Interviewer: The target is an NAD(P)-binding domain-containing protein from a flowering plant, possibly just one domain of it. The site is a partly hydrophobic helical surface bordered by loops with charged residues, and the binder is a nanobody.

Target sequence: MLLFHGNLDQFYKADRGAHNYYLEKGIVDGRPDHILNLIHYEDAASLSVAIMKKKFRGQIYLGCDDHPLSRQEMMDLVNKSGKFSKKFDKFTGTDGPLGKRLSNTRTRQEVGWEPKYPSFARFLESRI

Starting nanobody: EVQLVESGGGLVQAGGSLRLSCVASGIIIRDSFMAWYRQPPGNERDWVATIFDEYAYYADSVKGRFTVSRDNAKNTLYLQMNSLEPEDTATYYCWDVRNNIWGQGTLVTVSS

Predicted complex (target, then binder):
């Protein structure tokens, strides 16, 4: 079984995902230190295919990339990248769930799958 | 409540074509991680195709003959099946991968 942790905001590509939503808002009432376990849309699809080609064995695999990061770290990367027309301003919240840093090590090893984008930072570097 | 309803199955001659539909409610297909599976008579369910965002993947046995797509305005997932063979005979299911929700299935029978 493949488990994508969190809601739809864990998935991203250049113009879709939590980073895009935060950019559109500019100022977000949420805690900046909340941990996100992201995965690029392409990697989510390729991981699911790798699992679907195997016989289902009642195992749970986490669908995330190799580098959990806070909301603040994500938006710092976005602002520094120079690849977006808008700049994110700030998070203003102090409460809500902190989240948890997850590892995709078991998924990579047992499924024999590697993400094309092991981190959000690496994804941003790969775009011109 | 999430519901998936397949339709478009039926009897077709080998070499023919069918388009299956999976109408969704309670989820938005555009944002959904969706798959097609099929269950041949007396066998286990086999993976057919997956679509998430712009990325589509196919089992080797159907590559080049089947195409998965969606119509976001109709909240509907499609499976276009061309050059059908008797081995394609099965009940076809759509599956919401994240929510683990299956449709009721639609039967496709390909006669020689």
């Amino acid at each position: 079984m493949l488990l994508f942790h969190g809601n739809l905001d864990q998935f991203y590509k250049a113009d879709r995902g939590a980073h895009n939503y935060y950019l559109e808002k500019g100022i977000v009432d949420g805690r900046p230190d909340h941990i996100l376990n992201l995965i690029h849309y392409e990697d989510a699809a390729s991981l699911s295919v790798a699992i679907m080609k195997k016989k289902f064995r009642g195992q749970i695999y986490l669908g995330c990339d190799d580098h959990p990061l806070s909301r603040q770290e994500m938006m710092d990367l976005v602002n520094k990248s120079g690849k977006f027309s808008k700049k994110f301003d700030k998070f203003t919240g102090t409460d809500g769930p902190l989240g948890k840093r997850l590892s995709n090590t078991r998924t990579r090893q047992e499924v024999g799958w590697e993400p094309k984008y092991p981190s959000f930072a690496r994804f941003l570097e790969s775009r011109i | 409540e999430v519901q998936l309803v397949e339709s478009g199955g039926g009897l077709v001659q080998a070499g023919g074509s069918l388009r299956l539909s999976c109408v969704a409610s309670g989820i938005i297909i555009r944002d959904s991680f969706m798959a097609w599976y099929r269950q041949p008579p007396g066998n286990e369910r086999d993976w057919v195709a997956t679509i998430f965002d712009e990325y589509a993947y196919y089992a080797d046995s159907v590559k080049g003959r089947f195409t998965v797509s969606r119509d976001n305005a109709k909240n509907t997932l499609y499976l276009q099946m061309n050059s059908l063979e008797p081995e394609d005979t099965a009940t076809y299911y759509c599956w919401d991968v994240r929510n683990n929700i299956w449709g009721q299935g639609t039967l496709v029978t390909v006669s020689s």

How should we read the comparisons?

Designer: All structures and outcomes here are computed predictions, untested by experiment. Each mutant is compared with the template, meaning the best design so far. Edits are always in the binder, and numbering runs sequentially along each chain, not by an antibody scheme.

Interviewer: In CDR1, D31 forms a salt bridge with target R16, while Y55 in CDR2 rests against target Y41 and E42. True or false: D31S/Y55I would outperform the template.

Designer: False, the two are predicted to tie. S31 has no steady contact, and I55 only grazes target E42. Binder R98 loses a backbone hydrogen bond to target G6, but binder R30 no longer sits near target R16. Less repulsion between those arginines may offset the losses. The template stays.

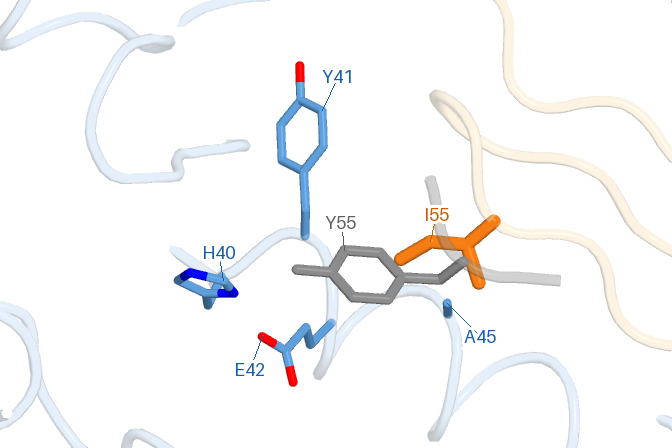
Y55I beside target H40, Y41, E42 and A45, with the old side chain gray, the new one orange and target residues blue. Here and below, any dashes link polar atoms that lie close in one sampled model; the text follows the consensus of the predictions, so the two can differ.

Interviewer: R30Q/Y55I pairs the same tyrosine edit with removal of that positive charge near target R16. Is binding diminished?

Designer: No, predicted binding is about the same, so we keep the template. Neither new residue holds a contact. Binder F33 trades target A45 for F11, and binder D53 loses its salt bridge to target R16. Again, relieved repulsion may balance lost contacts.

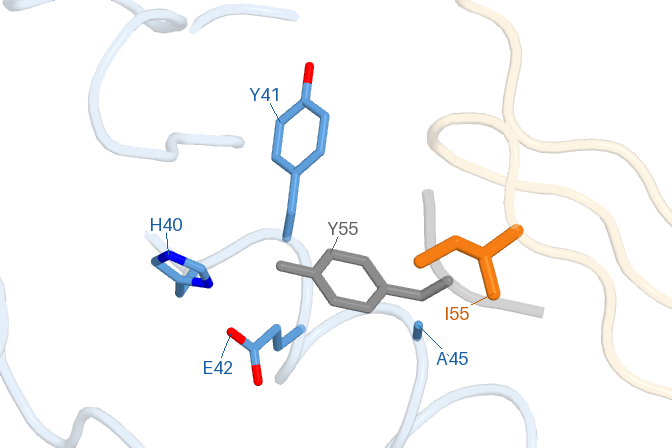
Y55I with target H40, Y41, E42 and A45.

Interviewer: D53 in CDR2 touches target K13 and Y41 and forms salt bridges with K13 and R16. D53S/Y55F removes its charge along with the hydroxyl of binder Y55. Should it be avoided?

Designer: Not necessarily; it is predicted to be neutral, though it isn't carried forward. S53 hydrogen-bonds to target K13 and still meets Y41, while F55 lies against target H40, Y41 and E42. Those contacts may make up for the salt bridges.

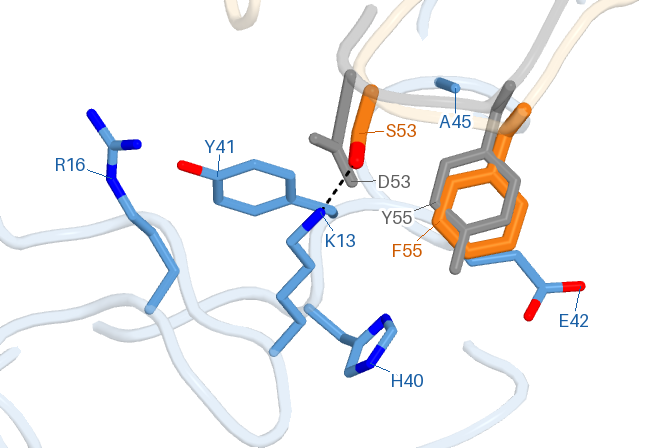
D53S/Y55F with target K13, R16, H40, Y41 and E42.

Interviewer: What would you expect from D53G/Y55H, at those same positions facing target K13, R16, Y41 and E42?

Designer: Expect weaker binding, likely. No reliable bound arrangement emerges, so there are no contacts to interpret. Glycine offers no side chain and can loosen a loop, and histidine is smaller and more polar than tyrosine. Either could contribute.

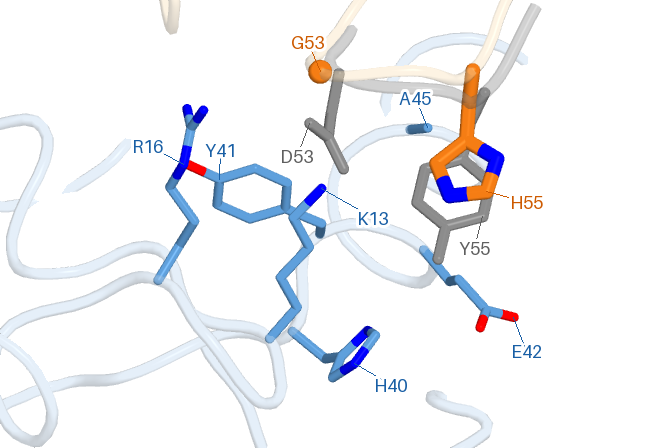
D53G/Y55H with target K13, R16, H40, Y41 and E42.

Interviewer: F33 in CDR1 sits against target F4, A44, A45 and S48. Would F33M/Y55L, which also replaces the ring beside target Y41 and E42, be a step backward?

Designer: No, a predicted step forward, and it becomes the template. M33 keeps target F4, A44 and S48, L55 touches target E42, and binder F52 gains target A45. Flexible methionine may fit this largely nonpolar patch more comfortably than a rigid ring, but neither edit can be credited alone.

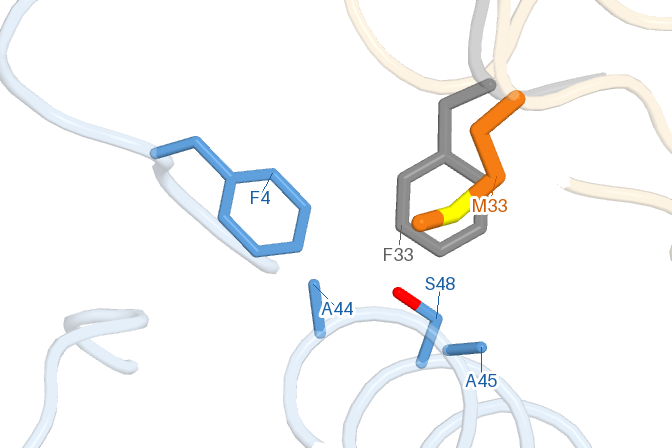
F33M with target F4, A44, A45 and S48.

Interviewer: Binder D53 now touches target Y41 and forms a salt bridge with K13, while binder L55 meets target E42. True or false: D53E/L55A would outperform this template.

Designer: False, it is predicted to underperform. E53 forms salt bridges with both target K13 and R16 and keeps Y41, but A55 makes no lasting contact. The added charge pairing may not repay the loss of leucine's nonpolar bulk.

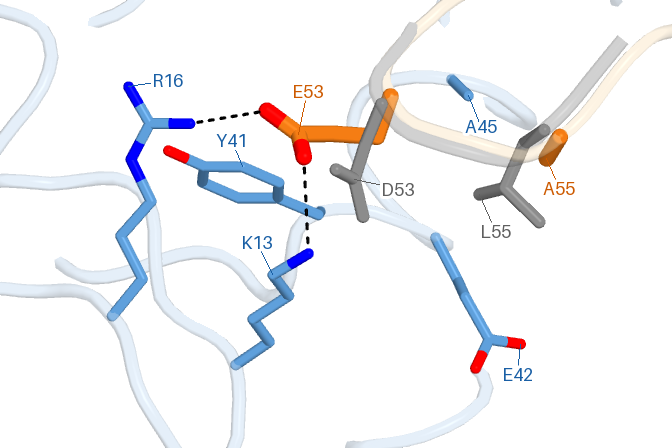
D53E/L55A with target K13, R16, Y41, E42 and A45.

Interviewer: A35 in CDR1 just brushes target M52, and Y58 in CDR2 does the same to target K53. Is binding diminished in A35R/Y58G?

Designer: Yes, greatly diminished in the prediction, with no dependable placement of the binder. Arginine may be too large and charged for the space beside target M52, and glycine may destabilize the end of CDR2.

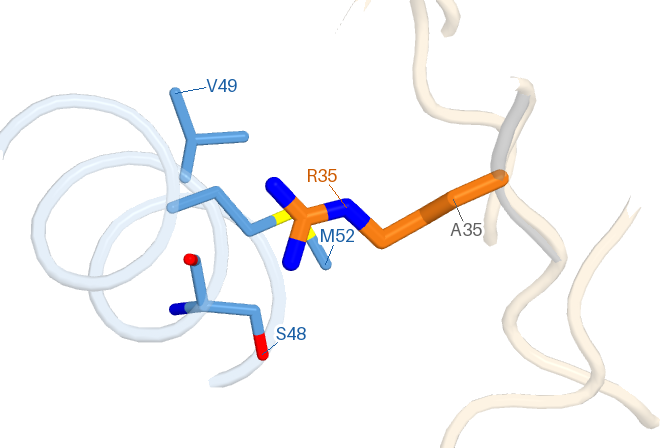
A35R, laid onto the template's pose, with target S48, V49 and M52.

Interviewer: Should D53N/L55V be avoided? It neutralizes the aspartate paired with target K13 and shortens the leucine beside target E42.

Designer: Yes, predicted binding drops. N53 keeps target Y41 but loses K13, and V55 has no steady partner. The likely cost is that both positions give up an interaction without replacing it.

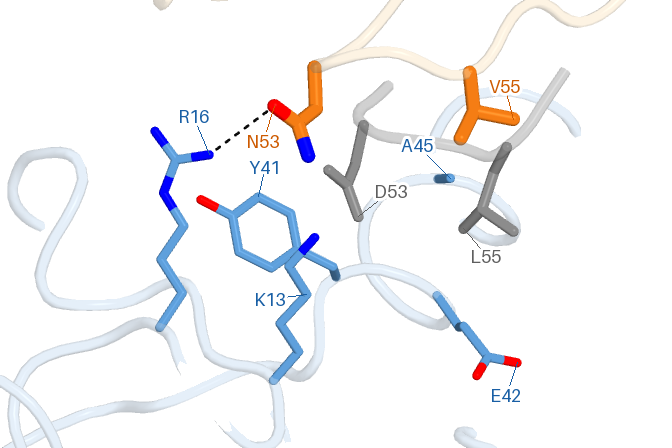
D53N/L55V with target K13, R16, Y41, E42 and A45.

Interviewer: R30E/M33F reverses the charge near target R16 and restores phenylalanine where methionine touches target F4, A44 and S48. What would you expect?

Designer: Expect weaker binding, probably. E30 forms no stable salt bridge or other contact. F33 keeps methionine's partners and adds target F11, so the contacts don't explain the decline. A poorer fit for the ring is possible, but so is a penalty from the glutamate.

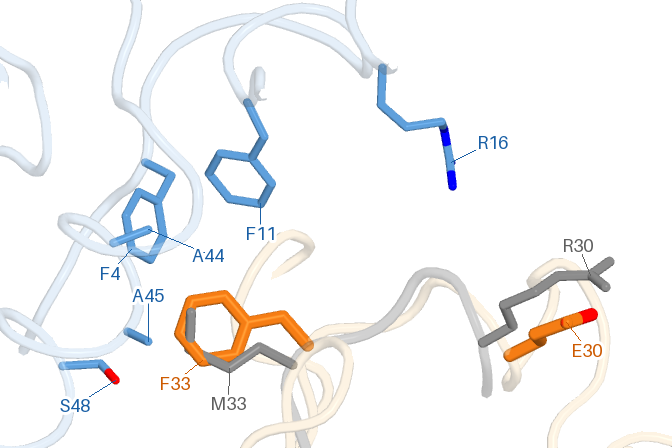
R30E/M33F with target F4, F11, R16, A44 and S48.

Interviewer: M33S/D53S puts serines at the patch around target F4 and at the salt bridge to target K13. Would that be a step backward?

Designer: Yes, modelled binding worsens sharply, and the complex becomes uncertain. D53S is tolerated alongside Y55F in the starting design, which casts suspicion on M33S. A small polar side chain may leave the nonpolar patch uncovered, though the backgrounds differ.

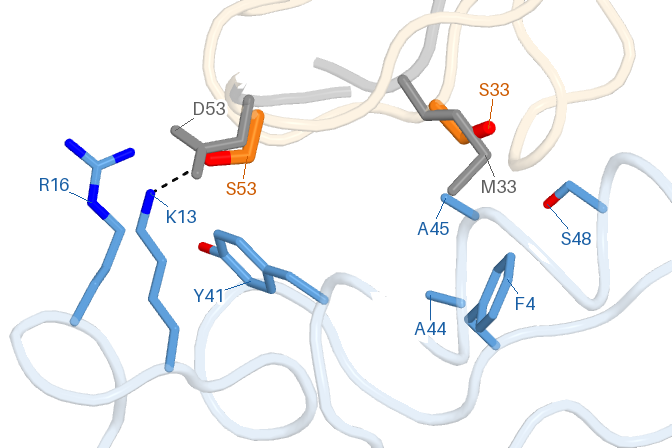
M33S/D53S with target F4, K13, R16, Y41, A44 and S48.

Interviewer: Y57 in CDR2 covers target A45 and V49, and W95 in CDR3 leans on target M52. True or false: Y57W/W95Y would beat the template.

Designer: False, it is predicted to fall short. W57 reaches the same residues as tyrosine, while Y95 loses steady contact. Although binder M33 gains target A45, reduced coverage of target M52 may be the greater effect.

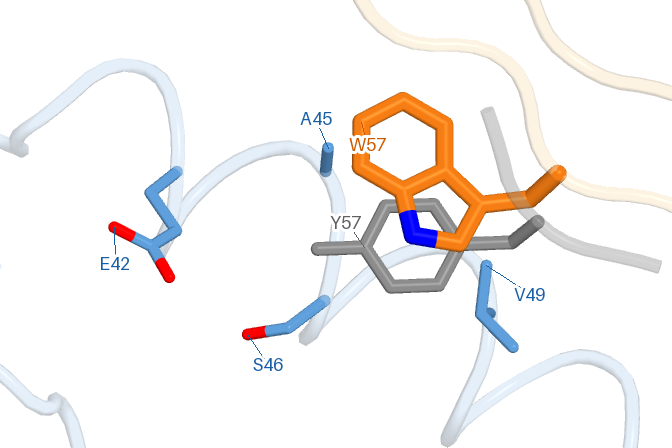
Y57W with target E42, A45, S46 and V49.

Interviewer: Binder M33 faces target F4, A44 and S48, and F52 in CDR2 nestles against target F11, Y41 and A45. Is binding diminished in M33H/F52Y?

Designer: Yes, predicted binding is much weaker, with no trustworthy pose to inspect. Both edits bring polar groups to largely hydrophobic surfaces, where burying them without hydrogen-bond partners could be costly.

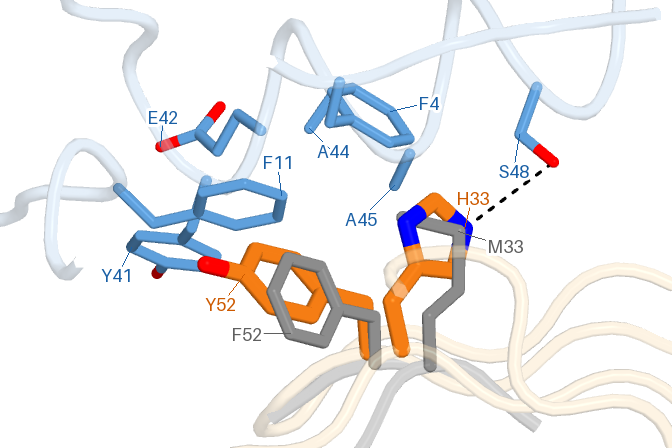
M33H/F52Y with target F4, F11, Y41, A44, A45 and S48.

Interviewer: M33Y/Y57M puts tyrosine in place of the methionine by target F4, and methionine in place of the ring over target A45 and V49. Should it be avoided?

Designer: Yes, computed binding drops steeply, and the binder's position is unresolved. Tyrosine may be too bulky or polar at 33, while methionine may not replace the flat ring at 57.

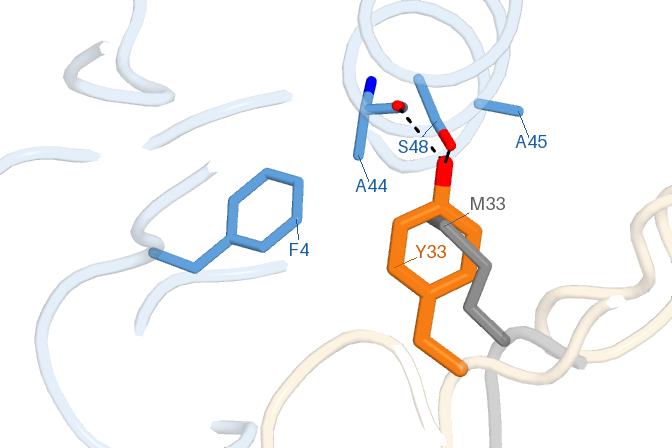
M33Y with target F4, A44, A45 and S48.

Interviewer: M33L/D53Y changes that same methionine and the aspartate against target K13 and Y41. What would you expect?

Designer: Expect much stronger binding; this becomes the template. Y53 lies against target F11, K13 and Y41 and hydrogen-bonds to R16. Binder E54 and L55 both gain contact with target Y41, E54 adding a hydrogen bond. L33 touches only target S48, and binder Y37 and W95 lose target M52.

Tyrosine plausibly suits this spot because its ring can meet aromatic neighbors and lysine's carbon chain while its hydroxyl remains available for hydrogen bonding. Leucine's share of the gain cannot be separated out, however.

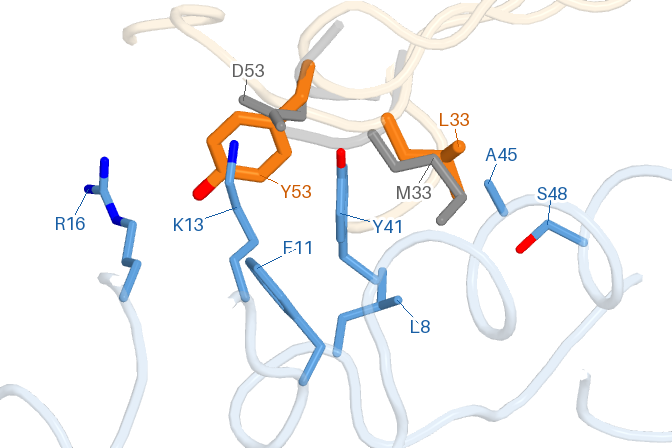
M33L/D53Y with target F11, K13, R16, Y41 and S48.

Interviewer: Binder F52 contacts target F11, Y41 and A45, and binder L55 now meets target Y41 and E42. Would F52L/L55Y be a step backward?

Designer: Yes, a large one in the prediction. L52 keeps the same partners and Y55 adds target H40, but binder Y53 loses target F11, and binder E54 loses its hold on target Y41. Binder L33 and W95 pick up target F4 and M52, respectively, without rescuing it. The edits may disturb how CDR2 sits as a whole.

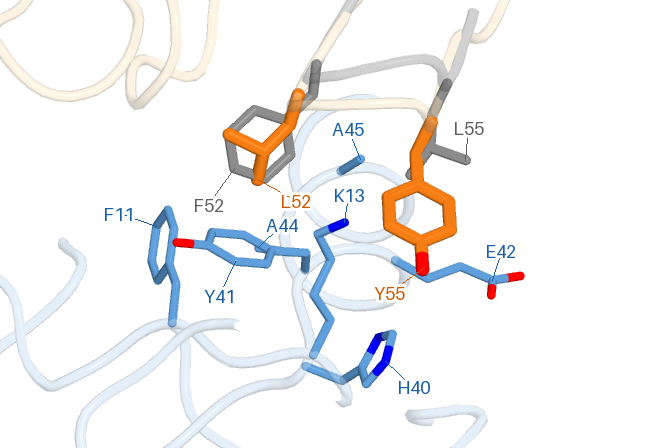
F52L/L55Y with target F11, H40, Y41, E42 and A45.

Interviewer: F52L/Y53M combines that phenylalanine edit with replacement of the tyrosine touching target F11, K13, R16 and Y41. True or false: it would outperform the template.

Designer: False, the prediction is roughly a tie, and the template stays. L52 touches target F11, A44 and A45, and M53 meets target F11, R16 and Y41. This suggests that nonpolar bulk at 53 can serve without a ring. It also points toward L55Y in the previous mutant's decline, though the residue at 53 differs too.

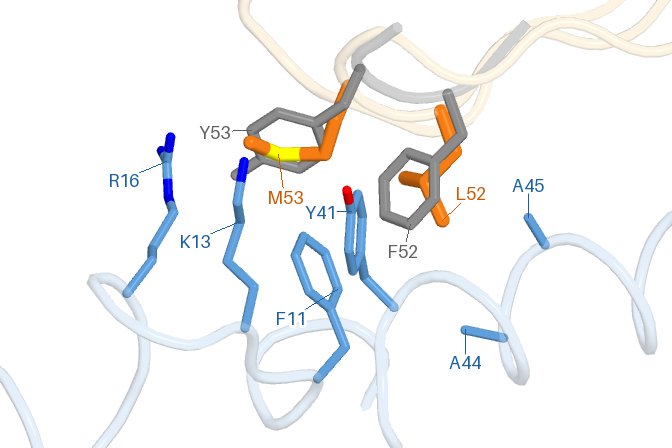
F52L/Y53M with target F11, K13, R16, Y41, A44 and A45.

Interviewer: Which design is best overall?

Designer: The one carrying F33L/D53Y/Y55L relative to the start, reached through F33M/Y55L and then M33L/D53Y. It is predicted to bind far better than the starting nanobody, with a confidently modelled interface.

Final sequence: EVQLVESGGGLVQAGGSLRLSCVASGIIIRDSLMAWYRQPPGNERDWVATIFYELAYYADSVKGRFTVSRDNAKNTLYLQMNSLEPEDTATYYCWDVRNNIWGQGTLVTVSS

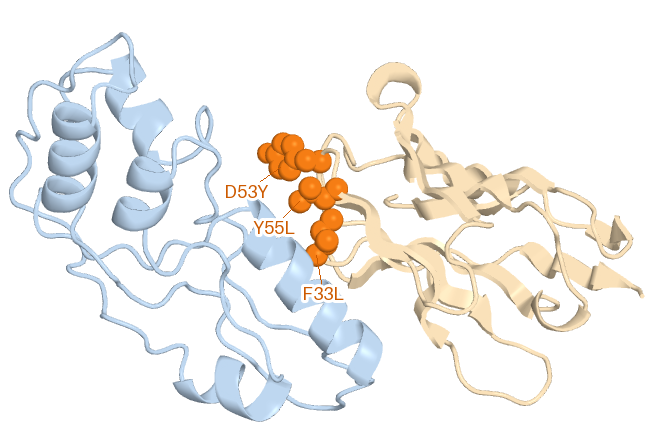
The final complex, with the target pale blue, the binder pale orange and side chains that differ from the start as orange spheres.

Interviewer: What does this target want from a binder?

Designer: The predictions favor an interface centered on CDR2. They favor a hydrophobic residue at 52 and a large one at 53, tyrosine or perhaps methionine, against target F11 and Y41. Beside these, binder E54 pairs with target K13 and hydrogen-bonds to Y41, and leucine suits 55. At 33 in CDR1, the better designs have leucine or methionine.

Along the target helix, the best model has binder Y57 over target A45 and V49, with binder A35, W47, T50 and V97 around target M52. Binder E44, D46 and R98 form salt bridges with target R57, K55 and D9, respectively, though no edit probes them.

The predictions disfavor mutants with serine, histidine or tyrosine at 33, alanine or valine at 55, or tyrosine at 55 alongside L52 and Y53. They also disfavor D53G/Y55H, R30E/M33F, A35R/Y58G and Y57W/W95Y. Because the edits come in pairs, each single-position preference is an inference, but overall the predictions favor well-fitted nonpolar contact over additional salt bridges.